# Side-chain preferences of a minibinder against a lipoyl-binding domain

## The starting interface

The starting design is a 90-residue minibinder that lays its second helix across a bacterial lipoyl-binding domain-containing protein. The target sequence may represent only one domain of that protein.

Target: MSTVDVKTEITGNVWKVLRQAGDTVEEDEPIVILESMKMEIPVVAPEAGTIAEILVQPEQTISEGSVVARLTV

Starting design: GELRRLKRELKEELARLREVLEEKGGKSVEVPLDPEDPESSVSIIEAGLVKALMRYILWKISQYPEEEAIEVAEWYIEQVRRAIEELRAQ

Co-folded model of the target and the binder:
């Protein structure tokens, strides 16, 4: 069992949080949606796993490289 | 399935777009964002935005039923290919 950080690759405002702790996800499944540059940009699971925690909230501005969630894989 | 194959093809074309953007340095191209809104587009000015564009497109495709998603995926592949050709012509 190991923990993987889910990081955003861009700066943006958190528009939606789609998952919660305990949810299982597949690789590339959206966890959080950011708004930036007229796009709704998902921050996706880098691999399959179970969400251990969500670290962001709607309306929050986050910077490139920020951890938005942690997965147990 | 057919949608999984199209998503793979789309990712390949987007990787090619990223490569051309890196080669052209400082050039940009408009990529349409929504097949239902002809005025919606984004200017892709650097290779780093291609990954964001990929995630947006895959999210958009996921919002359609499978048969419609196939058509939407094909449309995006064509738009990315057109963007590549436009960049190469610059």
């Amino acid at each position: 069992m190991s923990t993987v950080d889910v990081k955003t690759e861009i700066t943006g405002n958190v528009w939606k949080v789609l998952r919660q702790a305990g949810d299982t996800v597949e690789e590339d499944e959206p966890i959080v949606i950011l708004e930036s540059m007229k796009m709704e940009i998902p921050v996706v699971a880098p691999e399959a796993g179970t969400i251990a925690e969500i670290l962001v909230q709607p309306e929050q501005t986050i910077s490139e490289g920020s951890v938005v969630a942690r997965l147990t894989v | 399935g057919e949608l999984r194959r199209l998503k793979r093809e789309l990712k390949e074309e987007l990787a090619r777009l990223r490569e051309v953007l890196e080669e052209k340095g400082g050039k940009s191209v408009e990529v349409p964002l929504d097949p239902e809104d002809p005025e919606s587009s984004v200017s892709i000015i650097e290779a780093g935005l291609v990954k964001a564009l990929m995630r947006y497109i895959l999210w958009k495709i996921s919002q359609y039923p499978e048969e419609e998603a196939i058509e939407v995926a094909e449309w995006y592949i064509e738009q990315v290919r057109r963007a590549i050709e436009e960049l190469r012509a610059q």

All structures and binding effects described here are computed predictions, and experiments might show otherwise.

Along the binder's helix 2, L49 rests against target M37, A52 against target I41, and Y56 against target M39 and E40. W59 covers a nonpolar patch formed by target P30, I33 and P42. The binder's K51 and R55 both form salt bridges with target E9, and R55 also lies against target P42. From outside the helix, loop residue L33 and strand residue V42 close in on target M39.

## The loop facing target K38 and M39

Step 1 makes mutant S41N, and predicted target binding is diminished. The binder's loop serine only grazes target K38. The variant cannot be placed reliably on the target, so its contacts offer no explanation.

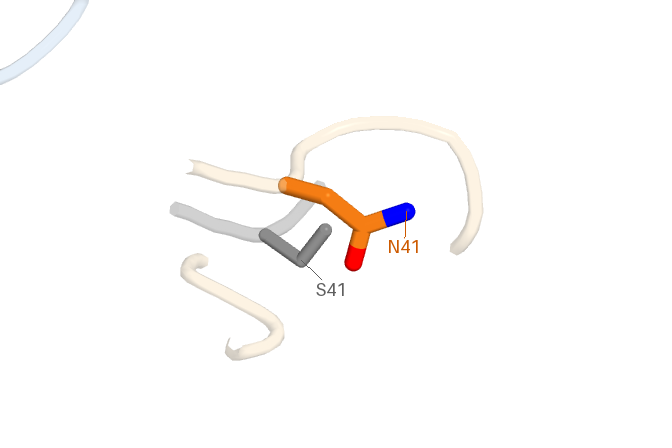
S41N, with no target residue near enough to draw; close-ups show the old side chain in gray, the new one in orange and target residues in blue. These views use one predicted model apiece and draw its polar contacts as dashes; a bond that most other predictions lack is treated as absent in the text.

In step 2, the L33F variant is predicted to bind more weakly than the best design so far, still the starting sequence. Binder L33 leans on target M39, and a rigid aromatic ring may fit there less well, although the variant has no dependable pose to confirm this.

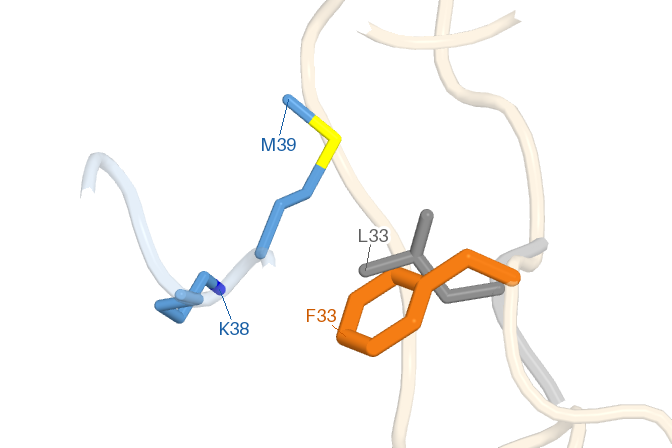
L33F, laid onto the earlier design's pose, with target K38 and M39.

For step 3, modeling suggests that the binder loses affinity upon L33V/S41N. The original residues adjoin target M39 and K38, but the placement of their replacements is uncertain. Since S41N is unfavorable alone, the loss cannot be assigned to the valine. The starting design stays in place.

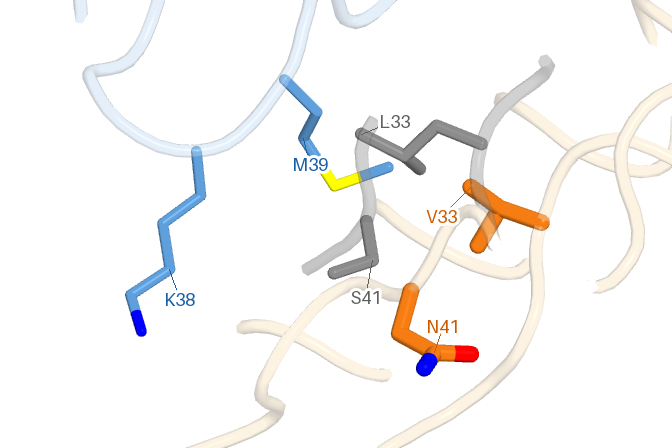
L33V/S41N with target K38 and M39.

## Helix 2 against target E40 and E9

Step 4 makes mutant S41N/Y56S, and predicted binding is enhanced. Binder N41 skims target K38, as the serine did. S56 keeps the tyrosine's contact with target M39, and hydrogen-bonds to the backbone of target E40 where the ring had simply rested against that residue. Binder W59 now touches and hydrogen-bonds to target E40, and S40 gains a backbone hydrogen bond to target K38, while binder V42 leaves target M39.

Comparison with step 1 points to Y56S as the source of the gain, perhaps because a small polar side chain lets the helix settle against the target strand. Both mutations are carried forward.

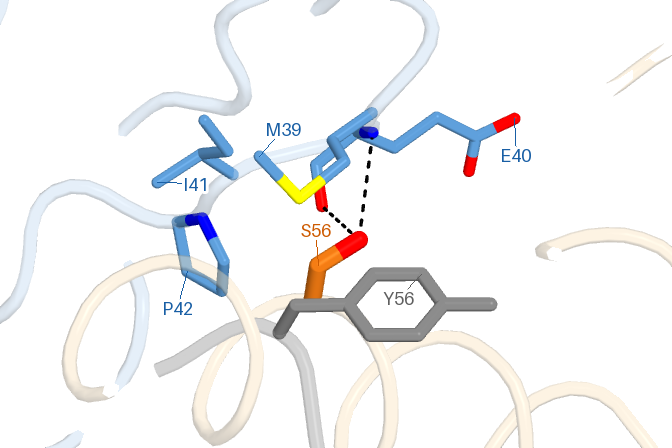
Y56S with target M39, E40, I41 and P42.

In step 5, the K51H variant is predicted to bind more tightly than this new best design. The lysine's salt bridge with target E9 gives way to a glancing contact, and binder W59 no longer presses against target E40, though their hydrogen bond remains. These changes do not explain the improvement. K51H is kept, making S41N/K51H/Y56S the best design so far.

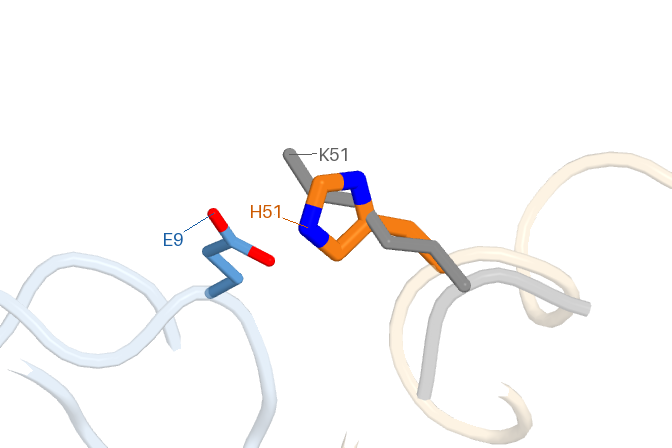
K51H with target E9.

## The surroundings of target M39

For step 6, modeling suggests that the binder loses much of its affinity upon L33K. At this stage L33 lies against both target K38 and M39. Lysine keeps those contacts and hydrogen-bonds to the backbone of target K38, and binder H51 gains a hydrogen bond to target E9. However, binder S40 and S43 lose their hydrogen bonds to target K38 and M37, respectively, and I45 parts from target M39. A positive charge is plausibly a poor neighbor for a methionine and another lysine.

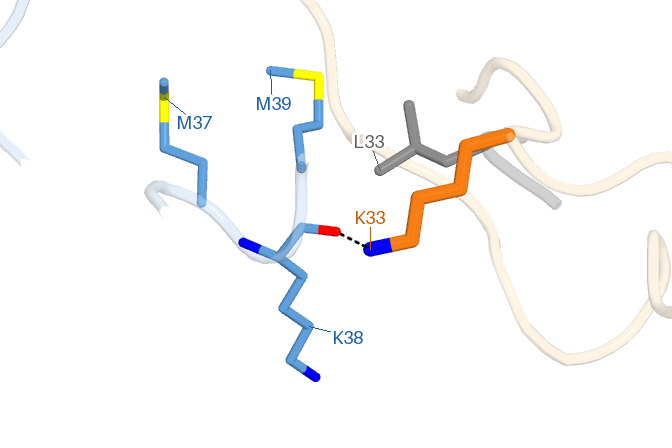
L33K with target M37, K38 and M39.

Step 7 makes mutant L53K, and predicted binding is greatly diminished. L53, on the binder's helix 2, supplies nonpolar contact to target M39. No reliable pose emerges for the variant, but the cost of burying a charge there is a reasonable explanation.

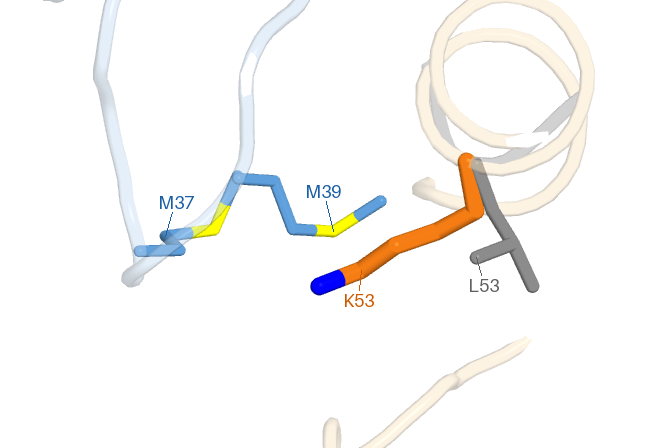
L53K with target M37 and M39.

In step 8, the L33W/R55V variant is expected to bind more weakly than the best design so far. The tryptophan contacts target M39 and E40 in place of K38 and M39. Binder R55, which by now pairs with target D28 and lies along target P42 and V44, becomes a valine that reaches only P42. Binder S43 gains contact with target M39 and H51 with target E9, while I45 loses target M39 and A52 loses target I41. Either the added bulk or the missing salt bridge could be responsible.

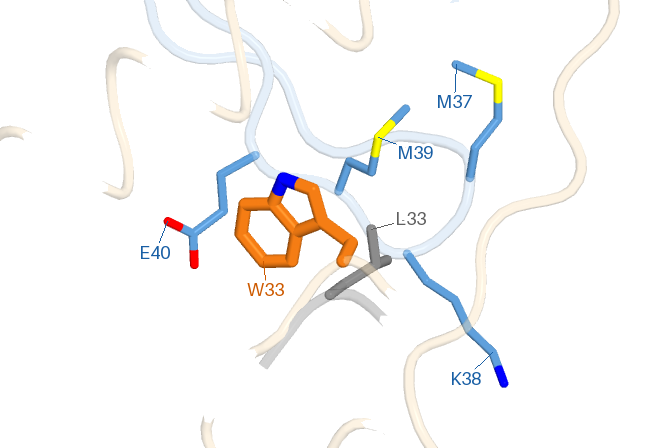
L33W with target M37, K38, M39 and E40.

For step 9, modeling suggests that the binder retains about the same affinity upon S40D. This loop residue hydrogen-bonds to target K38 through the backbone both before and after, which probably explains the tolerance. None of the mutations in steps 6 to 9 is carried forward.

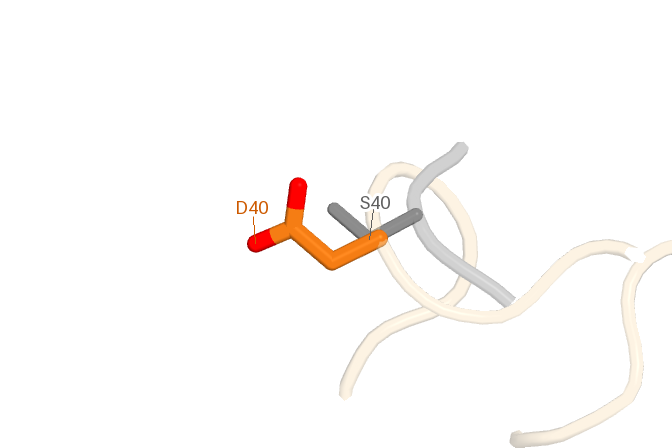
S40D, with no target residue near enough to draw.

## The binding face of helix 2

Step 10 makes mutant S56I/W59I, and predicted binding is sharply diminished. Isoleucine lacks the hydroxyl that S56 can offer the backbone of target E40. It is also much smaller than W59, which spans target L18, P30, I33 and P42 and hydrogen-bonds to target E40. The variant's pose is uncertain, and the two effects cannot be separated.

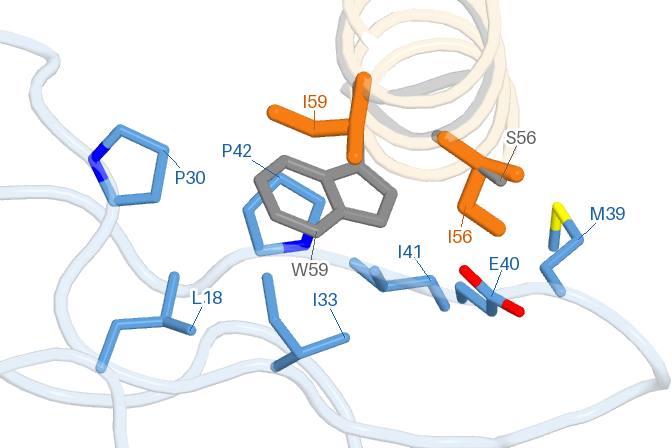
S56I/W59I, laid onto the earlier design's pose, with target L18, P30, I33, M39, E40, I41 and P42.

In step 11, the L53F variant is predicted to bind more weakly than the best design so far. Phenylalanine meets target M39 as leucine does, but binder I45 loses that contact, and the hydrogen bonds from binder S40 and S43 disappear. The larger ring may displace its neighbors.

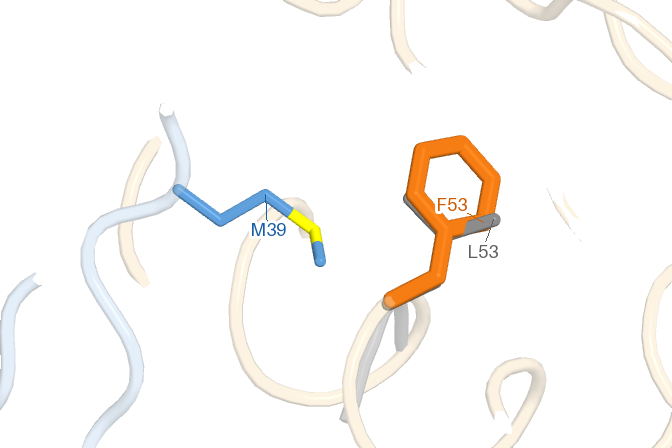
L53F with target M39.

For step 12, modeling suggests a large loss of affinity upon R55E. Glutamate still touches target P42 but gives up target V44 and the salt bridge with target D28. Binder S40 also loses its hydrogen bond, and A52 its contact with target I41. The reversed charge probably turns attraction to this acidic part of the target into repulsion.

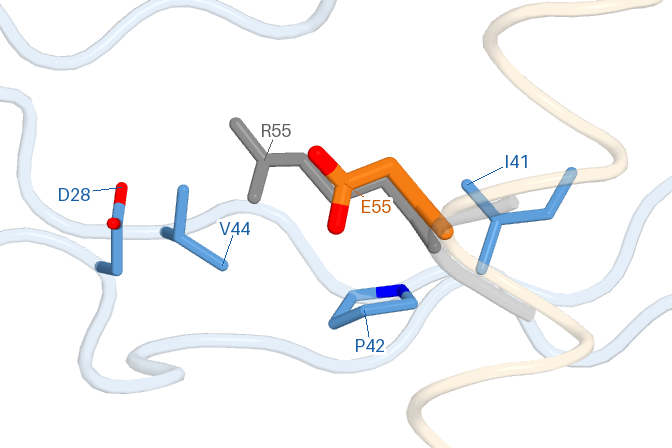
R55E with target D28, I41, P42 and V44.

Step 13 makes mutant W59F, and computed binding is greatly diminished. The smaller ring retains target I33 and P42, but misses L18 and P30 and has no NH to donate to target E40. Binder H51 gains a hydrogen bond to target E9, whereas the S40 and S43 hydrogen bonds and the I45 contact are lost. Aromatic character alone seems insufficient here.

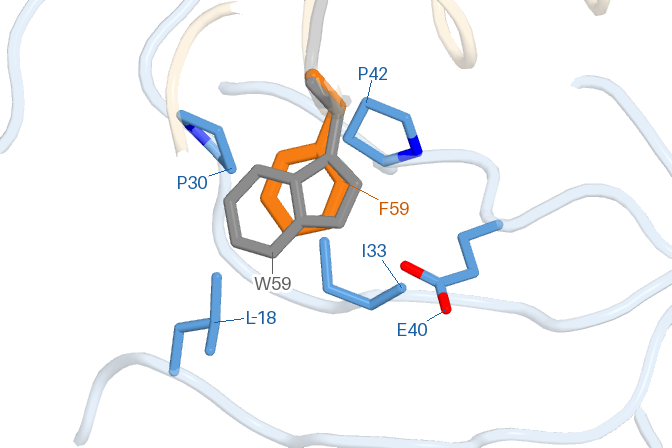
W59F with target L18, P30, I33, E40 and P42.

## Along the target segment from M37 to I41

In step 14, the S43T/L49V variant and the best design so far are predicted to bind about equally. Threonine, on the binder's second strand, preserves serine's hydroxyl and the hydrogen bond to the backbone of target M37, and valine touches M37 as leucine does. The binder's S40 hydrogen bond and I45 contact are lost with no evident net cost, so those losses alone are unlikely to explain earlier setbacks. S41N/K51H/Y56S remains the best design so far.

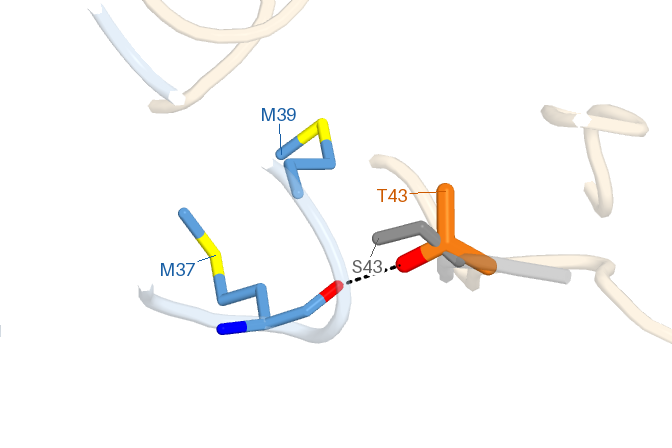
S43T with target M37 and M39.

For step 15, modeling suggests that the binder gains affinity upon L33V. Valine keeps leucine's contacts with target K38 and M39. Binder H51 gains a hydrogen bond to target E9, while I45 and L53 move off target M39. That hydrogen bond also appears in poorer variants, so a better fit of the compact side chain may matter more, though the contacts do not settle this. The contrast with step 3, where Y56 and K51 are still present, is a reason to judge a mutation within its background. L33V is carried forward.

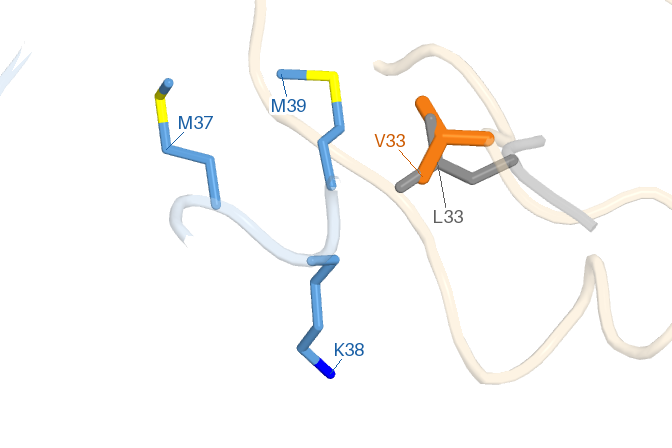
L33V with target M37, K38 and M39.

Step 16 makes mutant S56L, and predicted binding is severely diminished. The serine nestles against target M39 and I41 and hydrogen-bonds to the backbone of target E40. The leucine variant yields no trustworthy pose, but the result agrees with the tyrosine and isoleucine variants in suggesting that this site prefers a small polar residue.

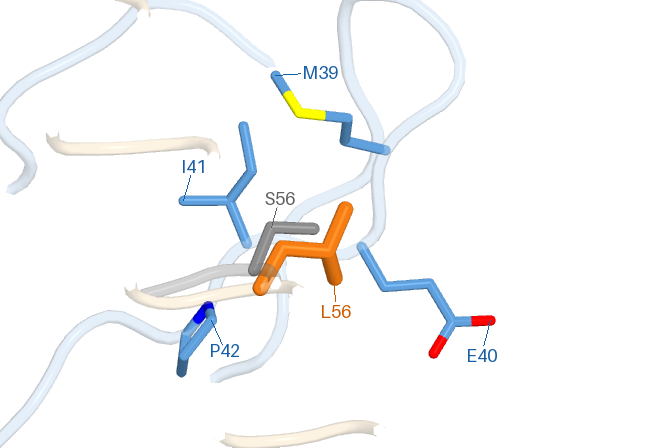
S56L, laid onto the earlier design's pose, with target M39, E40, I41 and P42.

In step 17, the V33A variant is predicted to bind far more weakly than the best design so far. Alanine scarcely reaches target K38 and M39, and a new contact between binder S43 and target M39 apparently fails to compensate. A methyl group is probably too small to fill this space, and V33 stays.

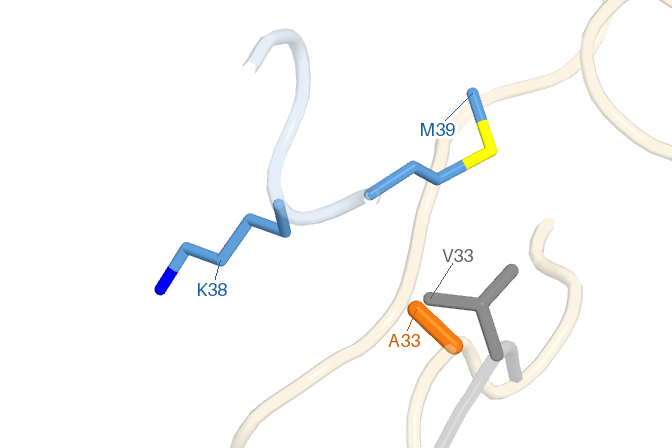
V33A with target K38 and M39.

## The interface as a whole

The best design overall is L33V/S41N/K51H/Y56S, from step 15. It has a confidently modeled interface and is predicted to bind far better than the starting design.

Final design: GELRRLKRELKEELARLREVLEEKGGKSVEVPVDPEDPESNVSIIEAGLVHALMRSILWKISQYPEEEAIEVAEWYIEQVRRAIEELRAQ

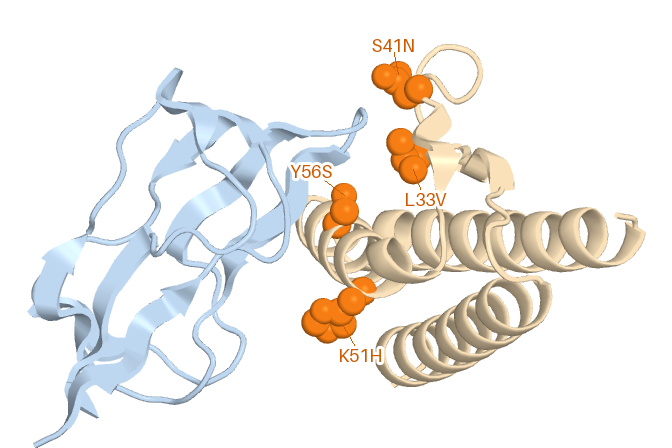
The final complex, with the target in pale blue, the binder in pale orange and the side chains that differ from the start as orange spheres.

The predictions favor an interface carried by binder positions 55, 56 and 59 on helix 2 and position 33 in the loop. Tryptophan at 59 covers the patch of target L18, P30, I33 and P42 and hydrogen-bonds to target E40, which also forms a salt bridge with binder K60. Serine at 56 offers a small hydrogen-bonding group to the target backbone, and arginine at 55 provides a long, positive partner for target D28. Position 33 does best with a compact, branched nonpolar residue, valine, against target K38 and M39. Histidine is preferred to lysine at binder position 51, and leucine to lysine or phenylalanine at 53, while S40D and S43T/L49V are tolerated.

On the same predictions, a binder should avoid lysine beside target M39, a negative charge at 55, bulky side chains at 56, a smaller ring at 59, and either an aromatic residue or one as short as alanine at 33.